# Designing a minibinder against ribosomal protein bL21

Our target is the bacterial large ribosomal subunit protein bL21.

Target sequence: MFAIVKTGGKQYRVEPGLKLRVEKLAAEPGSQVELPVLLLGGEGTRVGTPFVEGAKVVAEVLAHGRGKKITISKFKAKVQYRRKKGHRQPYTEILIKEIQG

Starting minibinder: GKTYKLNIYFQGDEVFFIIEDDNDNVIANIRGKSDTREVSFIYDGHTMTLYVDYDSDDVSKPATATLLDKDSGIRYPVEVEQERLN

Structure prediction before any mutation:
Amino acid sequence: MFAIVKTGGKQYRVEPGLKLRVEKLAAEPGSQVELPVLLLGGEGTRVGTPFVEGAKVVAEVLAHGRGKKITISKFKAKVQYRRKKGHRQPYTEILIKEIQG
Amino acid sequence: GKTYKLNIYFQGDEVFFIIEDDNDNVIANIRGKSDTREVSFIYDGHTMTLYVDYDSDDVSKPATATLLDKDSGIRYPVEVEQERLN
């Protein structure tokens, strides 16, 4: 089972056990947050209108961070330009615990 | 002017269109088939029609879209991202 969730103005494909960085959240490390679900996938697909009612993704906040340089050396990897010098994008690392719904 | 955002998700022979306005609000979430190239929805009291062009068999090919407000006749640019979910 996987979900498409929306947080911080961005969409993420998630599944239980995944660690990922998202736009910074206000919650403290060690706490849990619930993310709204746009789409649930698995044996069947449930699409929201625009969100799936009764569904949520539970995640644990692991850490907050900033400033990430992205250097991708080749092919369709997202090599590219980076943010201007001195700009540090805040992020929150989360661990996906459970998909409910 | 306004620029809308579209995420296209492919799963099997189905396609899902998630449309956002320029404030990152989700304004439509629509199920279609892999040959769907036009969908309509209501936004802010207006009938909106999304025209899309994609290759469901090769998501590395660029997809494009345009959003038409059928009530005003105004066409809006759409930034498109796509992903095969499988």
């Amino acid at each position: 089972m996987f979900a498409i969730v929306k947080t911080g103005g961005k969409q993420y494909r998630v599944e239980p056990g995944l660690k990922l960085r998202v736009e910074k959240l206000a919650a403290e490390p060690g706490s849990q947050v619930e993310l709204p679900v746009l789409l649930l996938g698995g044996e069947g697909t449930r699409v929201g209108t625009p969100f799936v009612e009764g569904a949520k993704v539970v995640a644990e906040v692991l850490a907050h961070g900033r400033g990430k340089k992205i250097t991708i050396s080749k092919f369709k990897a997202k090599v590219q330009y980076r943010r201007k010098k001195g700009h540090r994008q805040p992020y929150t690392e989360i661990l996906i615990k459970e998909i409910q719904g | 002017g306004k620029t809308y955002k579209l995420n296209i998700y492919f799963q099997g022979d189905e396609v899902f269109f998630i449309i956002e306005d320029d404030n990152d609000n989700v304004i439509a979430n629509i199920r279609g088939k892999s040959d769907t190239r036009e969908v309509s929805f209501i936004y802010d009291g207006h009938t909106m029609t999304l025209y899309v062009d994609y290759d469901s068999d090769d998501v590395s090919k660029p997809a494009t879209a345009t959003l038409l407000d059928k009530d005003s006749g105004i066409r809006y640019p759409v930034e498109v991202e796509q992903e095969r979910l499988n």

Every structure and outcome we discuss comes from a prediction model rather than a measurement, and real binding may differ.

## Around the target's Gln11, Arg13 and Lys6

We begin with Y9F, and this variant is predicted to engage the target far less strongly than the reference, our name for the best design so far. Tyr9, in the binder's first strand, rests against the target's Ile4 and hydrogen-bonds to the target's Gln11. Phenylalanine keeps the ring but lacks the hydroxyl, and the model can no longer place the binder reliably. That suggests the hydroxyl helps anchor the complex. We keep the starting design.

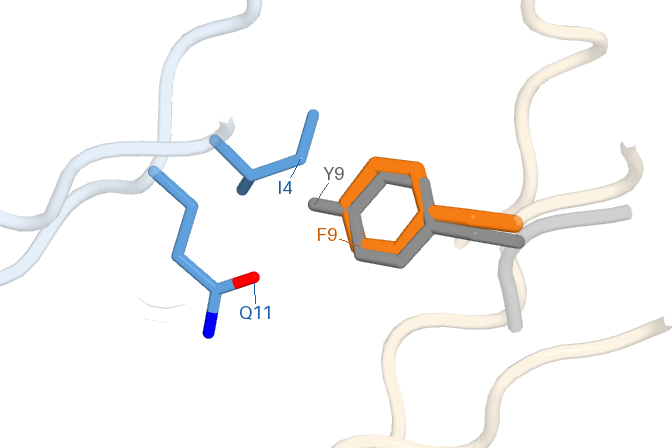
Y9F beside the target's Ile4 and Gln11, with the old side chain in gray, the new one in orange and target residues in blue. Throughout, dashed lines are the polar contacts of just the one model drawn; the description keeps to bonds found in a majority of the models.

Incorporating E83K is expected to leave affinity about where it is. Glu83, in the binder's eighth strand, only grazes the target's Arg13, whereas lysine lies against it. Any benefit from the closer contact may be offset by bringing like charges together. The reference stands.

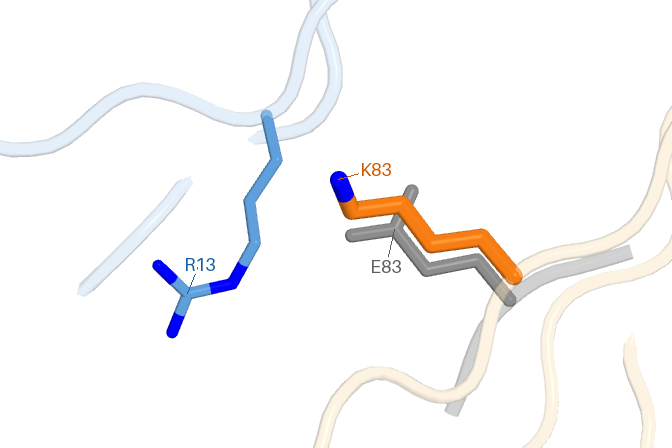
E83K with the target's Arg13.

With E20D, the binder is predicted to rank above the reference. Glu20, in the second strand, forms a salt bridge with the target's Lys6 and a hydrogen bond with the target's Gln11. Aspartate, one methylene shorter, keeps the bridge and gives up the hydrogen bond. The contacts alone don't explain the gain, though a shorter side chain may hold its charge in place more economically. We carry E20D forward.

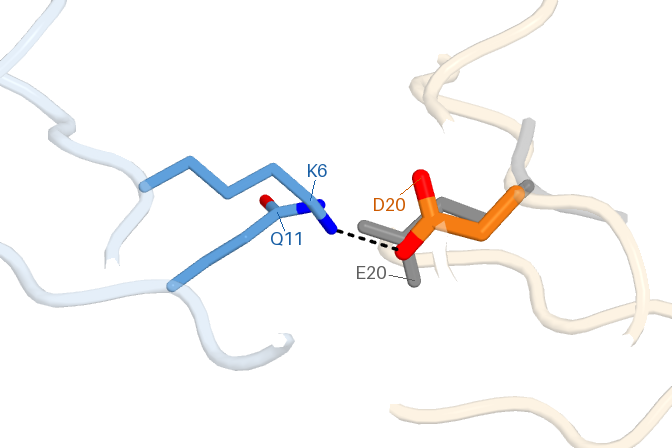
E20D with the target's Lys6 and Gln11.

## The Leu38 and Leu39 patch, and the binder's eighth strand

As a variant of this new reference, V26I is a weaker binder in the prediction. Val26 sits in a binder loop, against the target's Lys6, Leu38 and Pro50. Isoleucine touches the same residues, and the binder's Gln11 even gains a hydrogen bond to the target's Thr45. Nothing there accounts for the decline, but perhaps the space is too snug for an extra carbon. Valine stays.

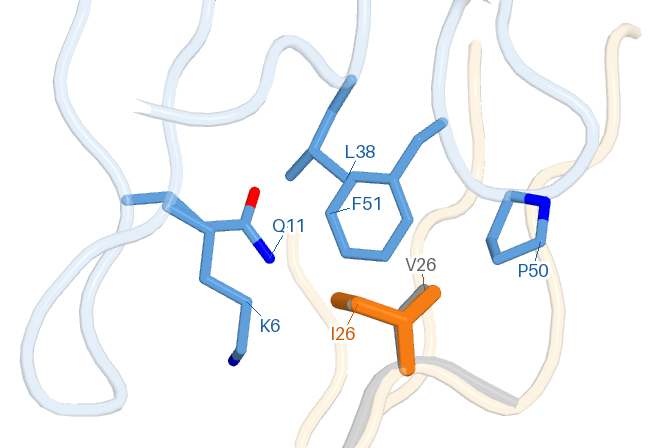
V26I, with the old binder laid onto the new pose, among the target's Lys6, Gln11, Leu38, Pro50 and Phe51.

Next comes F16A, which is modelled to hold the target much less tightly than the reference does. From the binder's second strand, Phe16 spreads across the target's Leu39, Thr45 and Val47. Alanine reaches only Val47, presumably leaving much of this nonpolar surface uncovered. The hydrogen bond from the binder's Gln11 to the target's Thr45 appears here too, and evidently cannot compensate. We keep the ring.

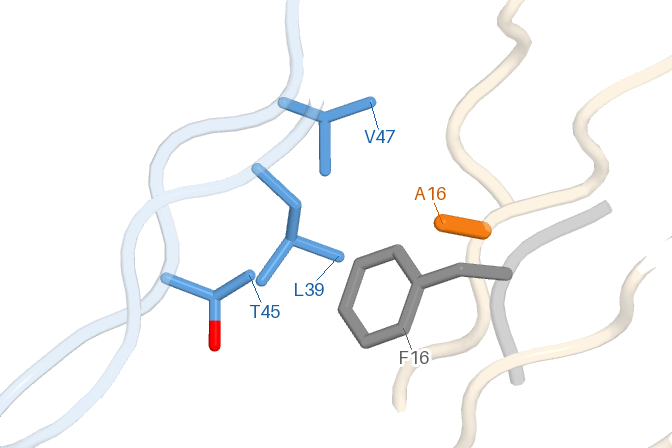
F16A with the target's Leu39, Thr45 and Val47.

Introducing E83K again, now alongside Asp20, should not appreciably alter predicted affinity. Lysine once more turns a glancing contact with the target's Arg13 into a closer one, while the binder's Leu85 loses its backbone hydrogen bond to that arginine. The changes may cancel, or both may matter little. We leave this replacement behind.

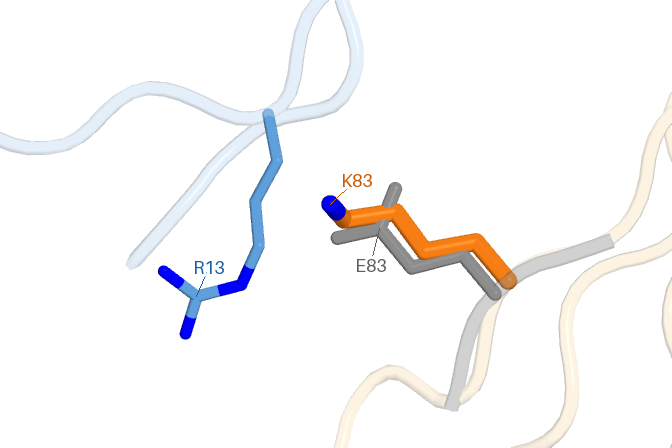
E83K and the target's Arg13.

With R84M, one position along the strand, the binder ranks alongside the reference in the model. Arg84 just brushes the target's Arg13, and methionine makes no lasting contact with the target. The binder's Gln11 again finds the target's Thr45, with no overall benefit. A side chain so loosely engaged probably has little to lose, and the reference is unchanged.

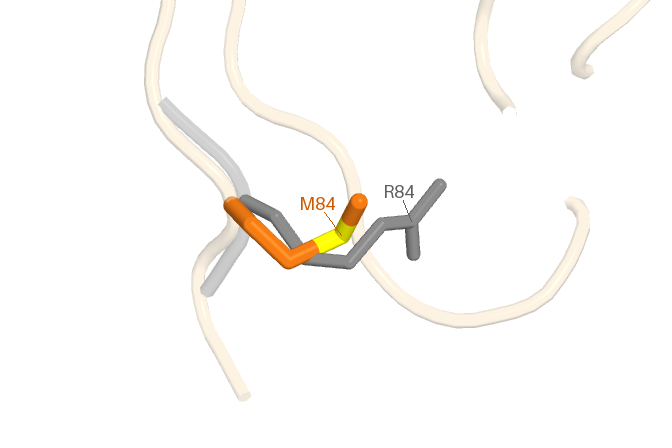
R84M, with no target residue near enough to be drawn.

The I18L variant is computed to be a weaker binder than the reference. Ile18, in the second strand, lies against the target's Leu38, and so does leucine. The difference shows up among the neighbours: the binder's Val26 loses touch with Leu38, and its Asn29 no longer rests on the target's Pro50. These side chains are isomers, so we can infer that moving the branch point disturbs the surrounding fit. Isoleucine is retained.

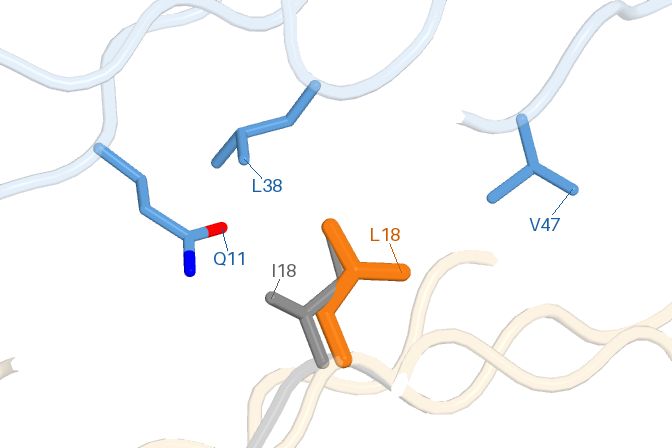
I18L with the target's Gln11, Leu38 and Val47.

## The target's Phe2, the binder's loops and the periphery

This step combines two replacements, Q11M/S40D, and the variant is predicted to engage the target more strongly than the reference. The binder's Gln11, in the first strand, only skims the target's Phe2 and Thr45. Methionine settles against both, and the binder's Leu85 gains contact with the target's Ile4. Position 40, in the fourth strand, has no steady contact as either serine or aspartate.

A flexible, nonpolar side chain suits an aromatic neighbour, so methionine is the tempting explanation. But neither replacement is tested alone, and the credit belongs to the pair. Both go forward.

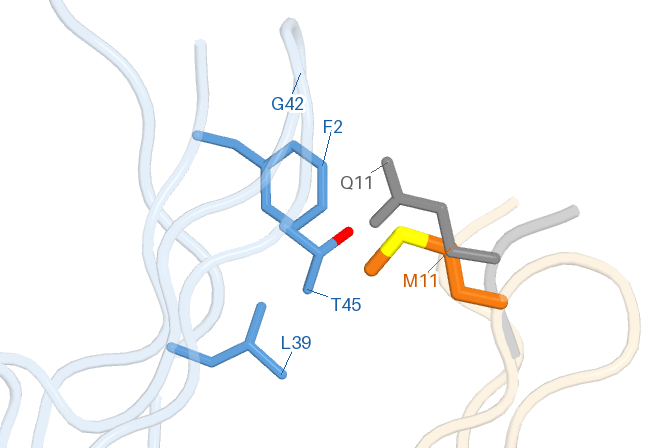
Q11M with the target's Phe2, Leu39, Gly42 and Thr45.

Incorporating Y9F/V26N is expected to reduce affinity sharply. The pair removes the hydroxyl from the tyrosine that bonds to the target's Gln11, and puts a polar amide where the binder's valine meets the target's Lys6, Leu38 and Pro50. No dependable pose emerges, so we have no new contacts to inspect. Y9F did the same on its own earlier, which leaves the effect of asparagine unknown. We take neither.

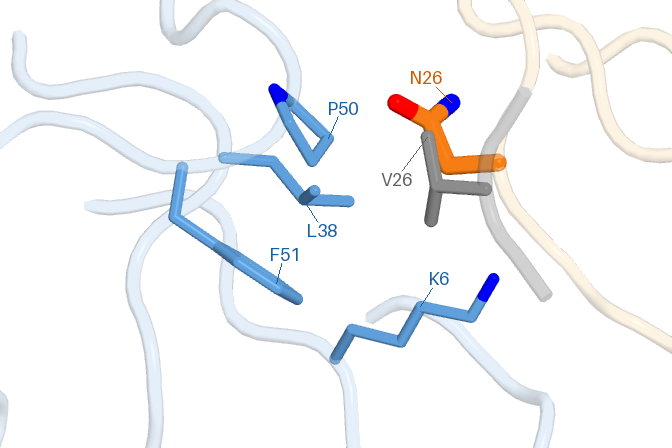
V26N with the target's Lys6, Leu38, Pro50 and Phe51.

With K61I, the binder is predicted to stand level with the reference. This loop position makes no persistent contact with the target as lysine or as isoleucine, which fits the neutral result. Elsewhere, the binder's Glu83 forms a salt bridge with the target's Arg13, apparently to little effect. We stay with lysine.

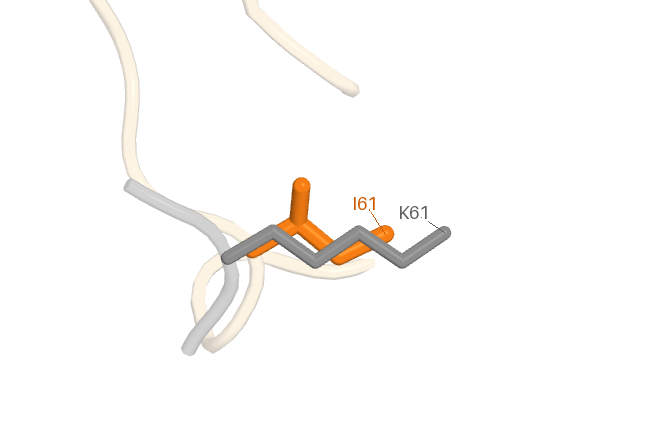
K61I, with no target residue close enough to show.

As a variant of the reference, D24F is about equally effective in the model. Asp24, in a binder loop, makes a backbone hydrogen bond to the target's Lys6 and lies against the target's Gly9. Phenylalanine preserves both interactions despite its very different chemistry. Backbone placement therefore seems to matter more here than the choice between an acid and a ring. Aspartate remains.

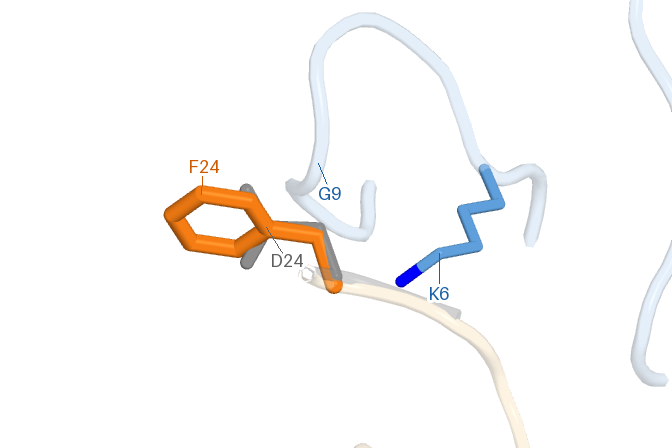
D24F with the target's Lys6 and Gly9.

Now G32K: this variant is modelled to bind the target more strongly than the reference. Neither glycine nor lysine at this third-strand position makes steady contact with the target. Next door, however, the binder's Arg31 now nestles against the target's Thr45. Glycine is very flexible and generally a poor strand former, so lysine may steady the strand and help position its neighbour. That is an inference about an indirect effect. G32K joins the reference.

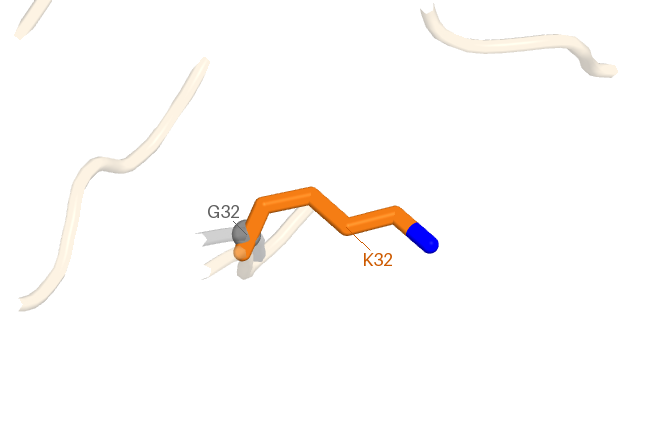
G32K, with no target residue within drawing range.

Adding R84Q is predicted to make little difference to affinity. Glutamine gives up the faint contact between the binder's Arg84 and the target's Arg13, just as methionine did. With charged, nonpolar and neutral polar side chains faring alike, this position seems to contribute little. We don't adopt the change.

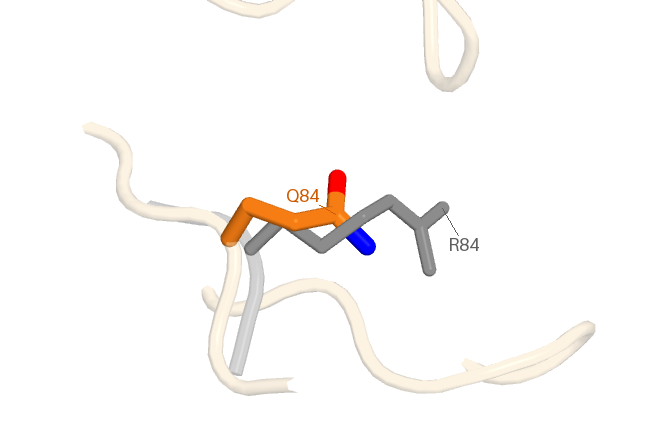
R84Q, with no target residue nearby to draw.

## The binder's second strand and the contacts around it

With F16L, the binder falls below the reference in predicted binding. Leucine retains contact with the target's Leu39 and Val47 but misses Thr45, which phenylalanine reaches. The binder's Met11 and Leu85 pick up contact with Leu39. Meanwhile, its Arg31 loses both its hydrogen bond to the Thr45 backbone and its packing against Thr45 and Val47.

Taken with the larger drop for alanine, this suggests that the site rewards a broad side chain, which may also support Arg31. Phe16 stays.

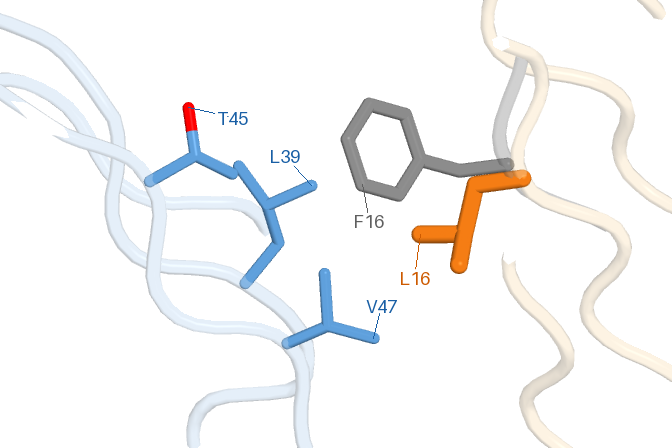
F16L with the target's Leu39, Thr45 and Val47.

On the present reference, E83K gives a binder of about the same computed strength. This time the binder's Glu83 has a salt bridge to the target's Arg13, and lysine reduces that to a passing touch. The binder's Val26 gains contact with the target's Phe51, while its Arg31 loses the hydrogen bond to the Thr45 backbone. Charge reversal has been neutral in every setting, so this bridge probably adds little. We keep glutamate.

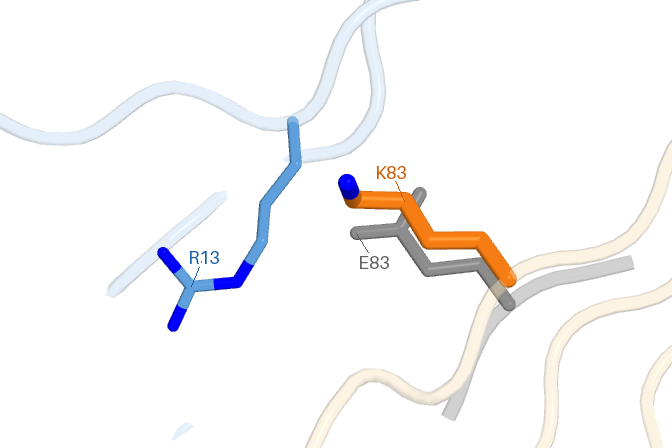
E83K next to the target's Arg13.

The I18F variant is predicted to engage the target about as strongly as the reference. Where isoleucine meets only the target's Leu38, the ring extends to Leu39 and Val47 too. But the binder's Val26 loses Leu38, and its Asn29 loses a hydrogen bond to the Leu38 backbone along with contact with the target's Gly48. As with leucine, the neighbours suffer, though here the wider coverage may repay the cost. The reference holds.

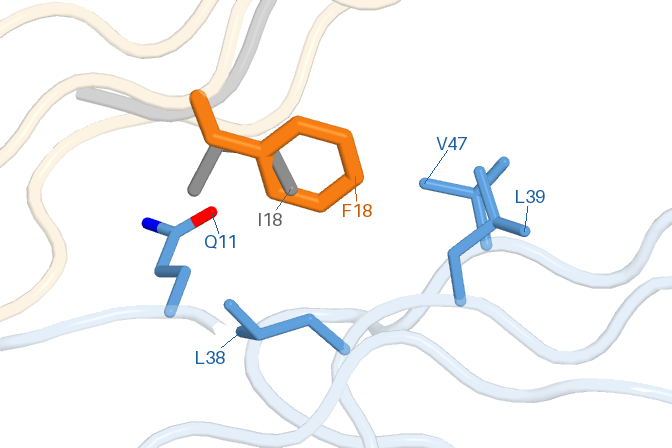
I18F with the target's Gln11, Leu38, Leu39 and Val47.

Incorporating D24N/V26M is expected to cut affinity severely. Both positions lie in the binder loop that meets the target's Lys6, with Asp24 also against Gly9 and Val26 against Leu38 and Pro50. The model finds no trustworthy arrangement for this variant. Since position 24 accepts phenylalanine and position 26 fares worse even with isoleucine, crowding by methionine is a reasonable suspicion. This step cannot separate the two replacements, and both are dropped.

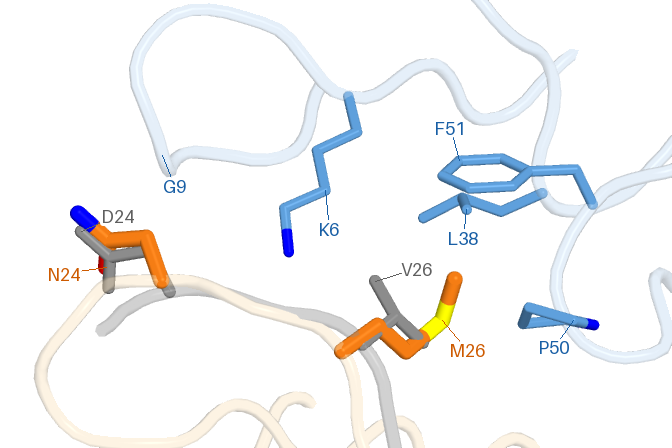
D24N/V26M with the target's Lys6, Gly9, Leu38, Pro50 and Phe51.

## What this target wants

The best design overall carries Q11M/E20D/G32K/S40D. It is predicted to bind far better than the starting design, and the model is confident about its interface.

Final sequence: GKTYKLNIYFMGDEVFFIIDDDNDNVIANIRKKSDTREVDFIYDGHTMTLYVDYDSDDVSKPATATLLDKDSGIRYPVEVEQERLN

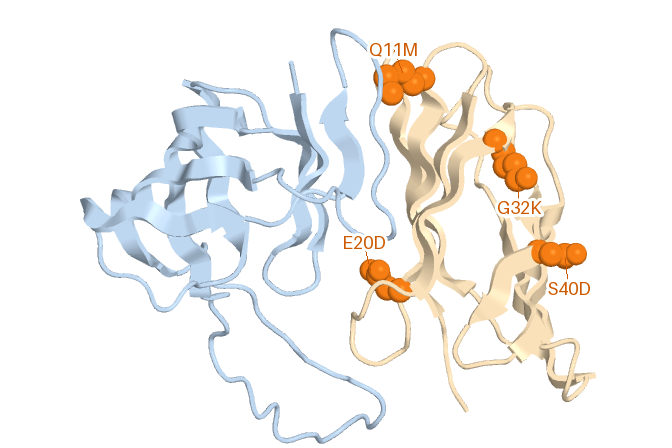
The whole final complex, with the target in pale blue, the binder in pale orange and side chains that differ from the start as orange spheres.

The predictions favor well-fitted nonpolar coverage of the target's Leu38, Leu39, Thr45 and Val47. On the binder, that means a broad ring at 16, isoleucine or phenylalanine at 18, and a compact valine at 26. Methionine at 11, beside the target's Phe2, is favored in combination with Asp40, and the binder's Leu85 covers the target's Phe2 and Ile4.

Among polar contacts, they favor tyrosine at binder position 9, with its hydroxyl available to the target's Gln11, and a short acid at 20 facing the target's Lys6. The binder's Asn29 and Arg31 hydrogen-bond to the target's backbone, and its Asn7 rests on the target's Gln11, though none of these is tested by replacement. Lysine is preferred to glycine at 32, possibly because it supports the strand.

Binder positions 24, 61, 83 and 84 tolerate the single replacements tried, without a predicted gain. What the predictions advise against is removing the Tyr9 hydroxyl, shrinking Phe16, enlarging Val26, or assuming that leucine can stand in for Ile18.